The starting design was a nanobody of 121 residues, seated against a largely helical face of a TNase-like domain-containing protein from Abyssogena phaseoliformis symbiont OG214. All structures and effects on binding described here were computed from a structure prediction model's view of the interface, not measured.

Target: MQMRIAGIDTPEIRQKCSKTKFQVIDCGRLSKNYLKQTLQNLPGELLIEPIGIDHYNRVLVRVYKGGVNIGKLMVEVGMAFSYKDTYRKEEELAKEDKSGFWDFYTPPIEPYKWRKKYK

Starting nanobody: QVQLVETGGGLVQPGGSLRLSCAASGFTLDDLYLGWARQVPGKGLEWVSYIAGKRFIRYQDSVKGRFTISRDNAKSTVYLQMNSLKPEDTAVYYCATAYFDEDPDPSRISWGQGTQVTVSS

In silico complex, binder last:
């Protein structure tokens, strides 16, 4: 059963971005690896709270580690987009601060727009 | 090469203060996660405080109001100011950071060696 973190939209696994003018990377892989590292290294209890099923039959979950909301953290550090309004303030602040991939030469585009253009 | 070095630990009386420093080299402190965890005797590792991005600061409830995390990007250093120390704050304190490699590879999290804080009469 696949899971999806509620309230965020991360770059697709093959979605590219330009870290520098001359360095193109997989921003989706970057975000996935950041999430994996964070869950491994942030201390405290892992809590996965199922809250629904999305349109693609993935279980929609909230994820906490040591009481830290991981979806919110992903947006705060510039490794995910807010899904609609859920973390819009955090996204705006991360962009203003140039956190995570917002500091890149060409940040990833919204994954929703990417999916429409490239599938 | 990423390297984290903690300093500032020691023995202090209850109610006292210490300032821990974590100096970083080989990466930019403006990266993903900067923070402090501690290993309390007889308990597991627990987070104490961290900065997400540049401005999202969190504290464990037991230290809120007594501890202050801060950073000095010019010195590549993160600090933990610990005031009103209690015996229960006795622990080895570790600095941790997530950062981008120079390579486009995934982010990593690195830990320092730890510094002992002992709060005792």
């Amino acid at each position: 059963m696949q899971m999806r973190i509620a309230g965020i939209d991360t770059p697709e696994i093959r979605q590219k971005c330009s870290k520098t003018k001359f360095q193109v990377i997989d921003c989706g892989r970057l975000s996935k690896n950041y999430l994996k590292q964070t869950l491994q290294n942030l201390p405290g209890e892992l809590l996965i709270e199922p809250i629904g099923i999305d349109h693609y039959n993935r279980v929609l979950v909230r994820v906490y580690k040591g009481g830290v909301n991981i979806g919110k953290l992903m947006v705060e550090v510039g490794m995910a987009f807010s899904y609609k309004d859920t973390y819009r303030k955090e996204e705006e602040l991360a962009k203003e601060d140039k956190s995570g991939f917002w500091d890149f030469y060409t940040p990833p585009i919204e994954p929703y727009k990417w999916r429409k253009k490239y599938k | 090469q990423v390297q984290l070095v903690e300093t500032g630990g020691g023995l202090v009386q209850p109610g006292g203060s210490l300032r821990l420093s974590c100096a970083a080299s080989g990466f930019t402190l403006d990266d993903l996660y900067l923070g402090w965890a501690r290993q309390v005797p007889g308990k597991g590792l627990e987070w104490v405080s961290y900065i997400a991005g540049k401005r999202f600061i969190r504290y464990q409830d037991s230290v809120k109001g007594r501890f202050t995390i801060s950073r000095d990007n010019a010195k590549s250093t993160v600090y933990l100011q610990m005031n009103s120390l209690k015996p229960e704050d006795t622990a080895v304190y570790y600095c941790a950071t997530a950062y981008f490699d120079e390579d486009p590879d995934p982010s990593r999290i690195s830990w320092g060696q730890g510094t002992q804080v002992t709060v005792s009469s």

The nanobody's CDR2 met an acidic patch formed by target Glu76, Glu90, Glu96 and Asp97. Its framework Trp47 rested on target loop residues Pro43 and Val68, while CDR1 and CDR3 lay along the target stretch from Leu30 to Leu42. This design served as the first lead.

## Round 1

K54G+F56Y+I109R changed three contact residues. Lys54 had hydrogen-bonded to the backbone of target Asp97, Phe56 had lain against target Glu76, Glu90 and Leu93, and Ile109 against target Gln37 and Asn41. The variant scored below the start and was dropped. It could not be placed reliably, so no contacts explained the loss.

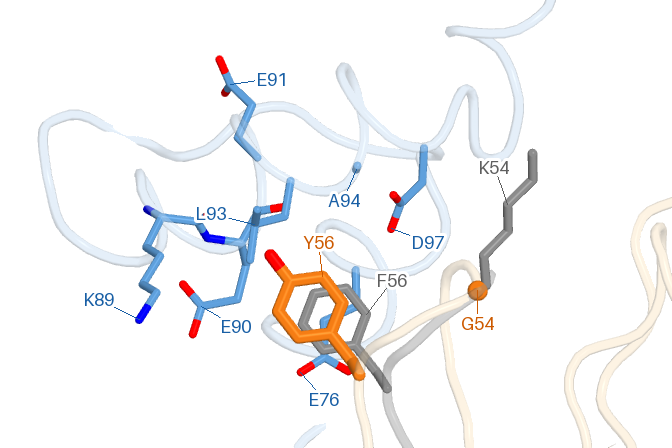
F56Y and K54G are shown near target Glu76, Glu90, Leu93 and Asp97, with old side chains gray, new ones orange and target residues blue. Throughout, dashed lines are the polar contacts of just the one model drawn; some don't hold up in repeat predictions, and the text doesn't count them.

## Round 2

In L32F+A52G+K54R, the residues replaced were Leu32, packed against target Tyr34; Ala52, grazing target Leu73, Glu76 and Val77; and Lys54, beside target Asp97. The modelled interaction got much weaker, and the pose became uncertain. Arginine kept the positive charge at 54, but that was not enough in this combination.

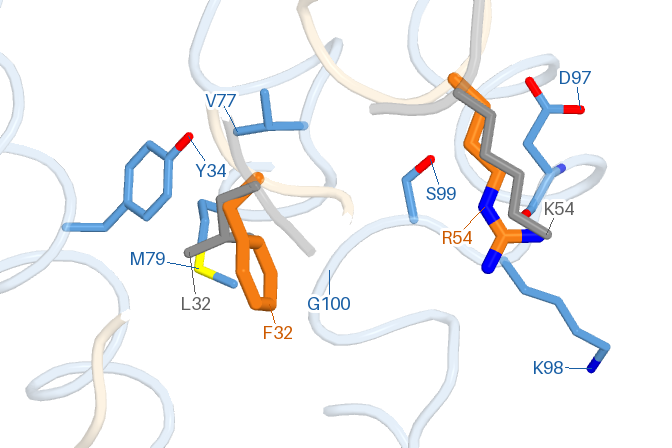
L32F and K54R are shown with target Tyr34, Met79 and Asp97.

## Round 3

A52M+F56Y+R58E altered the lightly engaged Ala52, the packed Phe56, and Arg58, which formed a salt bridge with target Glu76 close to target Lys72. The set was expected to reduce affinity sharply. No dependable pose emerged, though a glutamate facing target Glu76 could plausibly have turned attraction into repulsion.

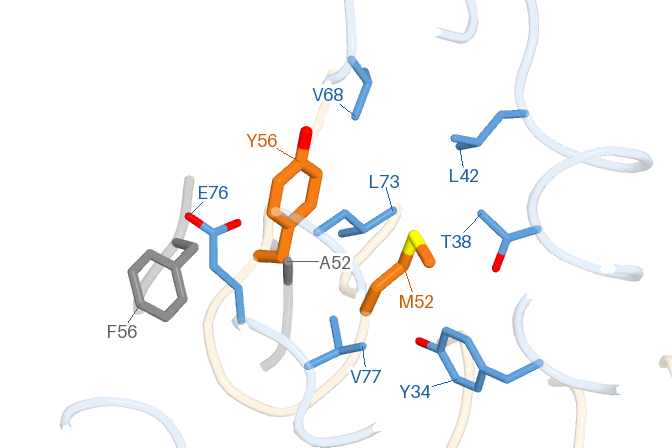
F56Y and A52M appear with target Leu73, Glu76 and Val77.

## Round 4

Of the residues changed by Y33L+L34I+D101S, only Tyr33 had a steady contact, with target Leu42. The variant scored above the start and became the current lead.

The pose shifted. Leu33 reached both Leu42 and Leu73 of the target, Ser101 made a backbone hydrogen bond to target Gln37, and binder Ala98 settled against target Thr38. An aliphatic side chain may have suited the two target leucines, but the gain could not be assigned to one substitution.

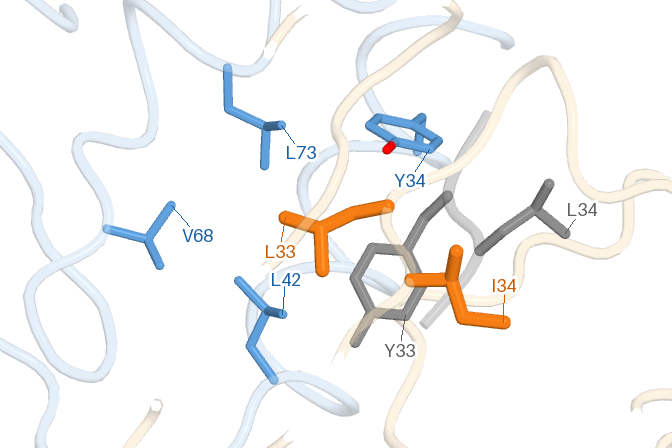
Y33L and L34I are shown with target Tyr34, Leu42, Val68 and Leu73.

## Round 5

R55M alone replaced an arginine that lay on target Leu93 and formed salt bridges with target Glu96 and Asp97. It scored far below the current lead, with no trustworthy placement. Methionine offers a long nonpolar chain but no charge, so the loss of the salt bridges was the likely cause.

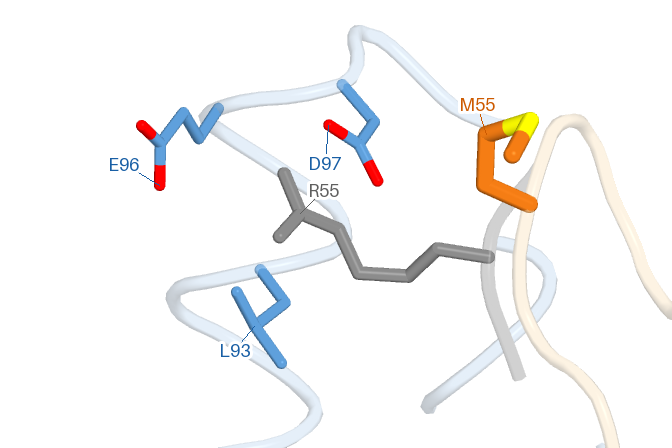
R55M is shown beside target Leu93, Glu96 and Asp97.

## Round 6

G53H+K54W+E102W introduced three aromatic rings. Gly53 had brushed target Glu76, Val77 and Ser99, Lys54 had held the backbone of target Asp97, and Glu102 had no regular partner. The modelled interaction weakened greatly. Crowding in CDR2 was a reasonable guess, but the pose was too uncertain to check it.

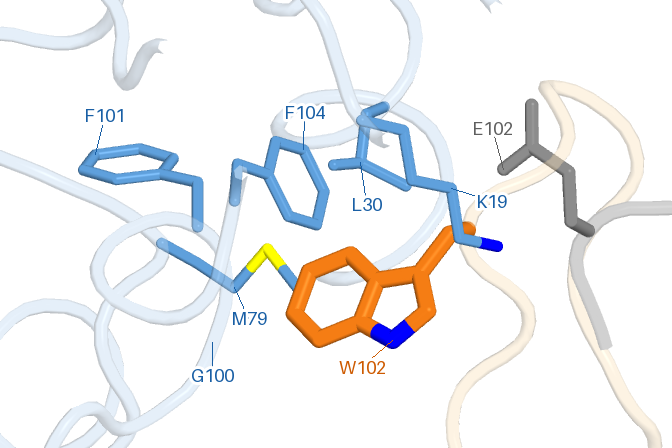
E102W, with the variant laid onto the earlier pose, is shown near target Leu30, Met79 and Phe101.

## Round 7

A52G+F56L+I109D removed the Phe56 ring from target Glu76, Glu90 and Leu93, and changed two marginal contacts, Ala52 near target Val77 and Ile109 near target Asn41. It was expected to reduce affinity.

Leu56 reached only target Glu76, and neither Gly52 nor Asp109 held a contact. Binder Lys54 traded its hydrogen bond to target Asp97 for a salt bridge with target Asp103, and binder Arg55 left target Leu93. New CDR3 contacts with target Gln37 and Asn41 apparently did not make up for the lost packing.

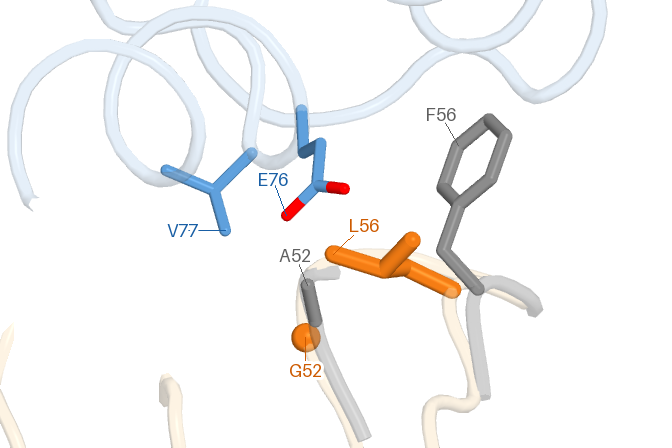
F56L and A52G are shown by target Glu76 and Val77, with the old binder laid onto the new pose.

## Round 8

Y50L+F56L+F100D took Tyr50 off target Val68, Phe56 off its usual patch, and Phe100 off target Leu30, Asn33, Tyr34 and Gln37. The variant scored far below the current lead and had no well-defined pose. Giving up three aromatic rings at once probably cost too much packing surface.

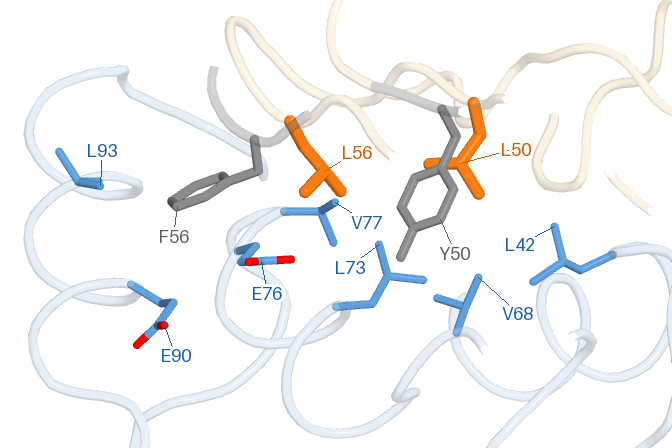
F56L and Y50L appear with target Val68, Glu76, Glu90 and Leu93.

## Round 9

D30S+Y50M+P106L replaced Tyr50, still on target Val68, and two residues without steady contacts. The modelled interaction got stronger, and all three substitutions were carried forward.

Met50 packed against target Leu42, while Ser30 and Leu106 stayed unengaged. Binder Leu32, Arg58 and Ser101 gained contacts with target Met79, Val68 and Asn33, respectively, although binder Leu33 and Ala98 lost their packing. A flexible methionine may have let the surfaces settle differently, but it was not tested alone.

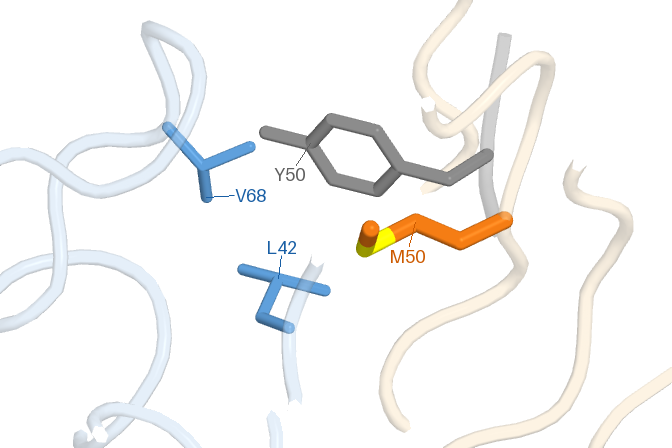
Y50M is shown with target Leu42 and Val68.

## Round 10

K54P+R58K+I109P changed Lys54 at target Asp97, Arg58 at target Val68 and Glu76, and Ile109 at target Asn41. A large reduction in affinity was expected, and the binder's position was unresolved. The prolines may have distorted their loops, or lysine may have lacked arginine's reach and hydrogen-bonding geometry.

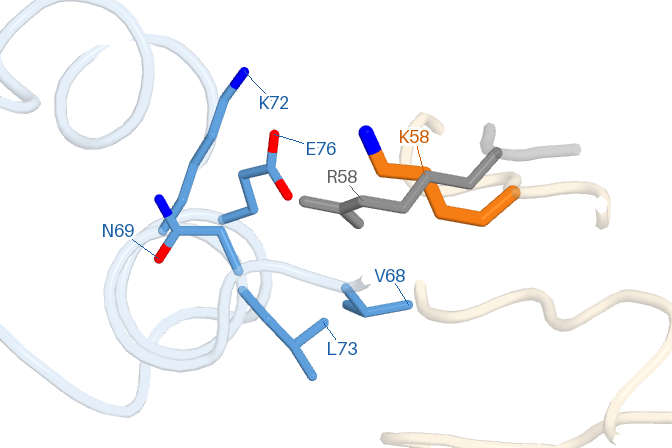
R58K is shown among target Val68, Lys72 and Glu76.

## Round 11

F100L+R108L+I109L put three leucines into CDR3. Phe100 had rested on target Tyr34 and Gln37, Arg108 had just reached that glutamine, and Ile109 had met target Asn41. This design scored far below the current lead. It gave no reliable contacts to inspect, but hydrophobic character alone seemed insufficient for this loop.

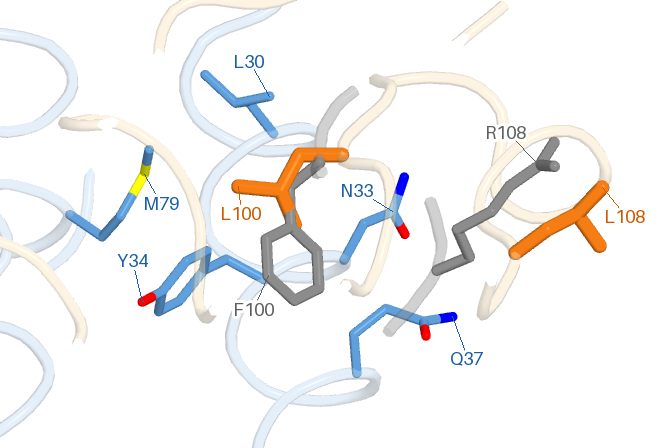
F100L and R108L appear with target Asn33, Tyr34 and Gln37.

## Round 12

G53V+K54E+D103G altered Gly53 near target Val77, Lys54 on target Asp97, and binder Asp103, which skimmed target Asn33. The modelled interaction became much weaker, without a convincing pose. A negative charge beside target Asp97 was one plausible liability, and a branched side chain in place of glycine was another.

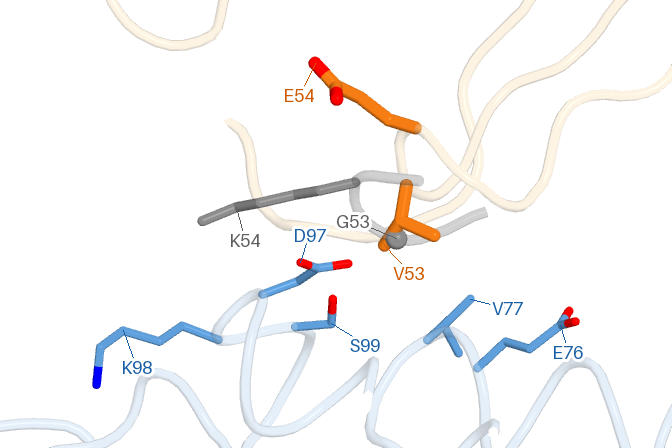
G53V and K54E are shown with target Glu76, Val77, Asp97 and Ser99.

## Round 13

Next came L32S+F56M+P104T. Leu32 had touched target Met79 and made a backbone hydrogen bond to target Tyr34, Phe56 had spanned target Glu76, Glu90 and Leu93, and Pro104 had grazed target Arg29 and Asn33. The combination was expected to reduce affinity greatly. The placement was unreliable, so lost nonpolar packing at 32 or 56 remained only a suggestion.

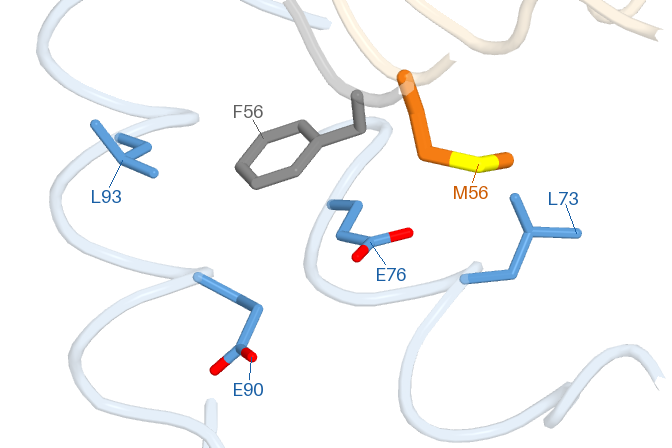
F56M is shown against target Leu73, Glu76, Glu90 and Leu93.

## Round 14

G53L+F100H+I109V replaced Gly53 at the edge of target Val77, Phe100 on target Tyr34 and Gln37, and Ile109 on target Asn41. It scored far below the current lead and could not be positioned with confidence. Every side chain tried at 53 had accompanied a large loss, hinting at limited room, though always alongside other substitutions.

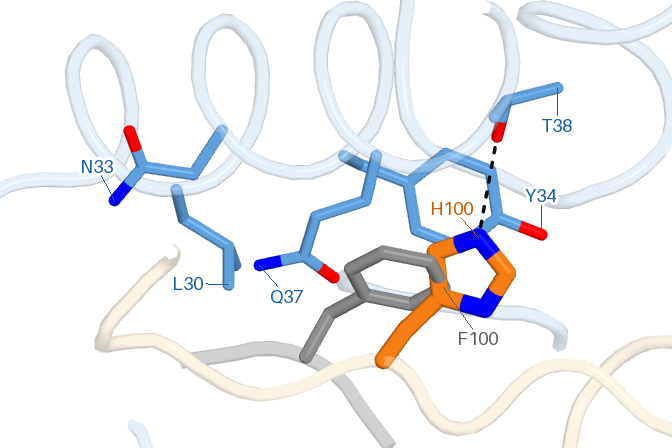
F100H appears with target Leu30, Tyr34 and Gln37.

## Round 15

M50Y+F56T+D105S restored tyrosine where Met50 touched target Leu42, shortened the well-packed Phe56, and changed the unengaged Asp105. The modelled interaction got far weaker.

Tyr50 lay on target Val68 and Leu73, but Thr56 kept only target Glu76. Binder Trp47 lost its hydrogen bond to target Gly66, binder Arg55 left target Leu93, and binder Arg58 came near the like charge of target Lys72. As in round 7, a smaller residue at 56 may have loosened CDR2, though the reversion could also have contributed.

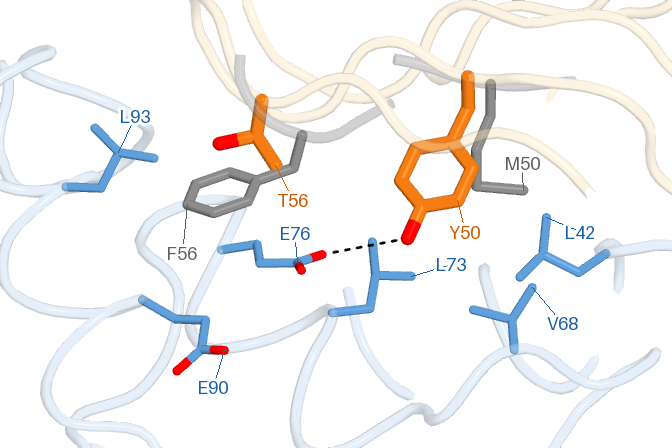
F56T and M50Y are shown with target Leu42, Val68, Glu76 and Leu93.

## Round 16

F100R changed only the ring resting on target Tyr34 and Gln37. It was expected to reduce affinity substantially.

Arg100 instead touched target Leu30 and hydrogen-bonded to the backbone of target Gly100. Farther away, binder Phe56 lost target Glu90 and Leu93, and binder Arg58 approached target Lys72. The phenyl ring at 100 therefore seemed to help seat the whole nanobody, a role the new hydrogen bond did not replace.

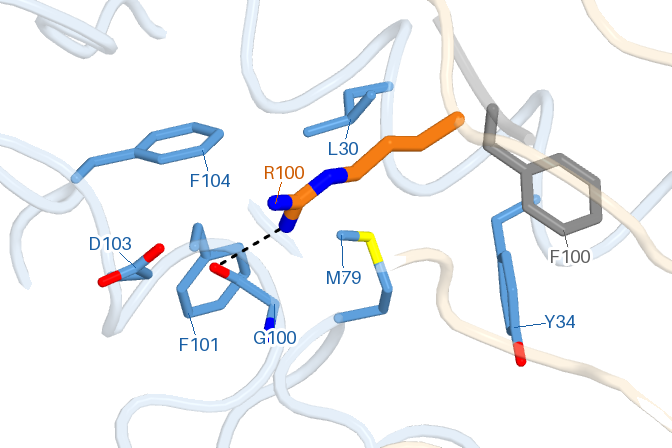
F100R is shown with target Leu30, Tyr34, Met79 and Gly100.

## Round 17

L32I exchanged one isomer for another where Leu32 packed against target Met79 and made a backbone hydrogen bond to target Tyr34. The substitution was expected to enhance affinity and was kept. In place of those contacts, Ile32 packed against target Tyr34 and Val77. Branching closer to the backbone probably fitted this hydrophobic spot better.

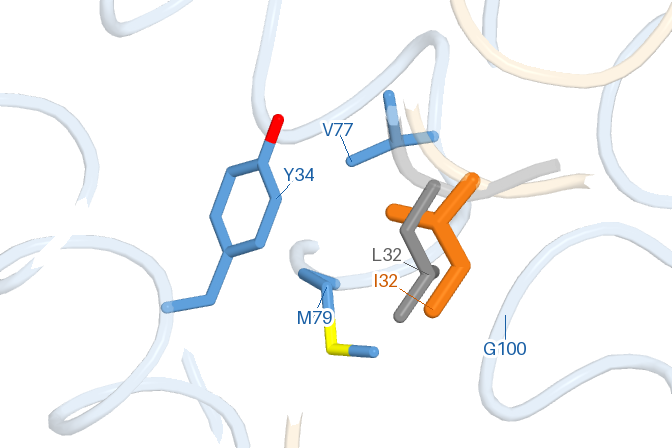
L32I is shown among target Tyr34, Val77 and Met79.

## The final design and what the predictions favored

The best design came from round 17 and carried D30S+L32I+Y33L+L34I+Y50M+D101S+P106L. It scored far above the start, although confidence in its predicted interface was only moderate.

Final nanobody: QVQLVETGGGLVQPGGSLRLSCAASGFTLSDILIGWARQVPGKGLEWVSMIAGKRFIRYQDSVKGRFTISRDNAKSTVYLQMNSLKPEDTAVYYCATAYFSEDPDLSRISWGQGTQVTVSS

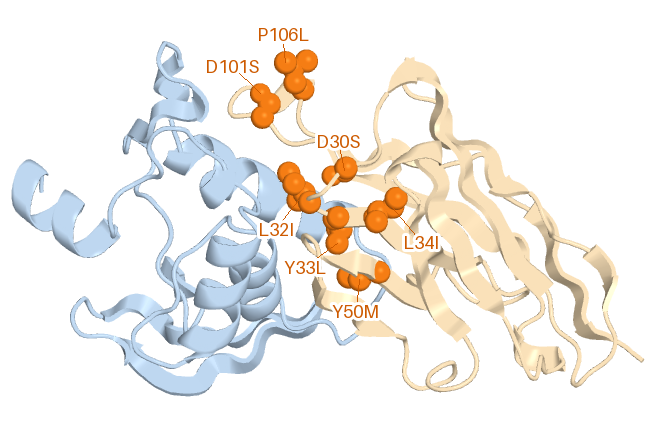
The final complex is shown with the target pale blue, the binder pale orange and the side chains that differ from the start as orange spheres.

Against the target's acidic patch, the predictions favored a positively charged CDR2: Lys54 at the backbone of target Asp97, Arg55 paired with that residue's side chain, and Arg58 paired with target Glu76. They favored phenylalanine at binder position 56, reaching target Glu90 and Leu93, and at 100, lying on target Tyr34 and Gln37. Position 32 did best with isoleucine against target Tyr34 and Val77. Single substitutions supported Arg55, Phe100 and Ile32 directly, while the other preferences were inferred from combinations, including leucine and methionine over tyrosine at 33 and 50. Framework Leu45, Trp47 and Trp111 gathered around target Pro43 but were never varied.

The changes to avoid, by these predictions, were removing or reversing CDR2's positive charges, replacing either interface phenylalanine, and probably adding bulk at binder Gly53. The gains came from reshaping nearby residues while those anchors stayed in place.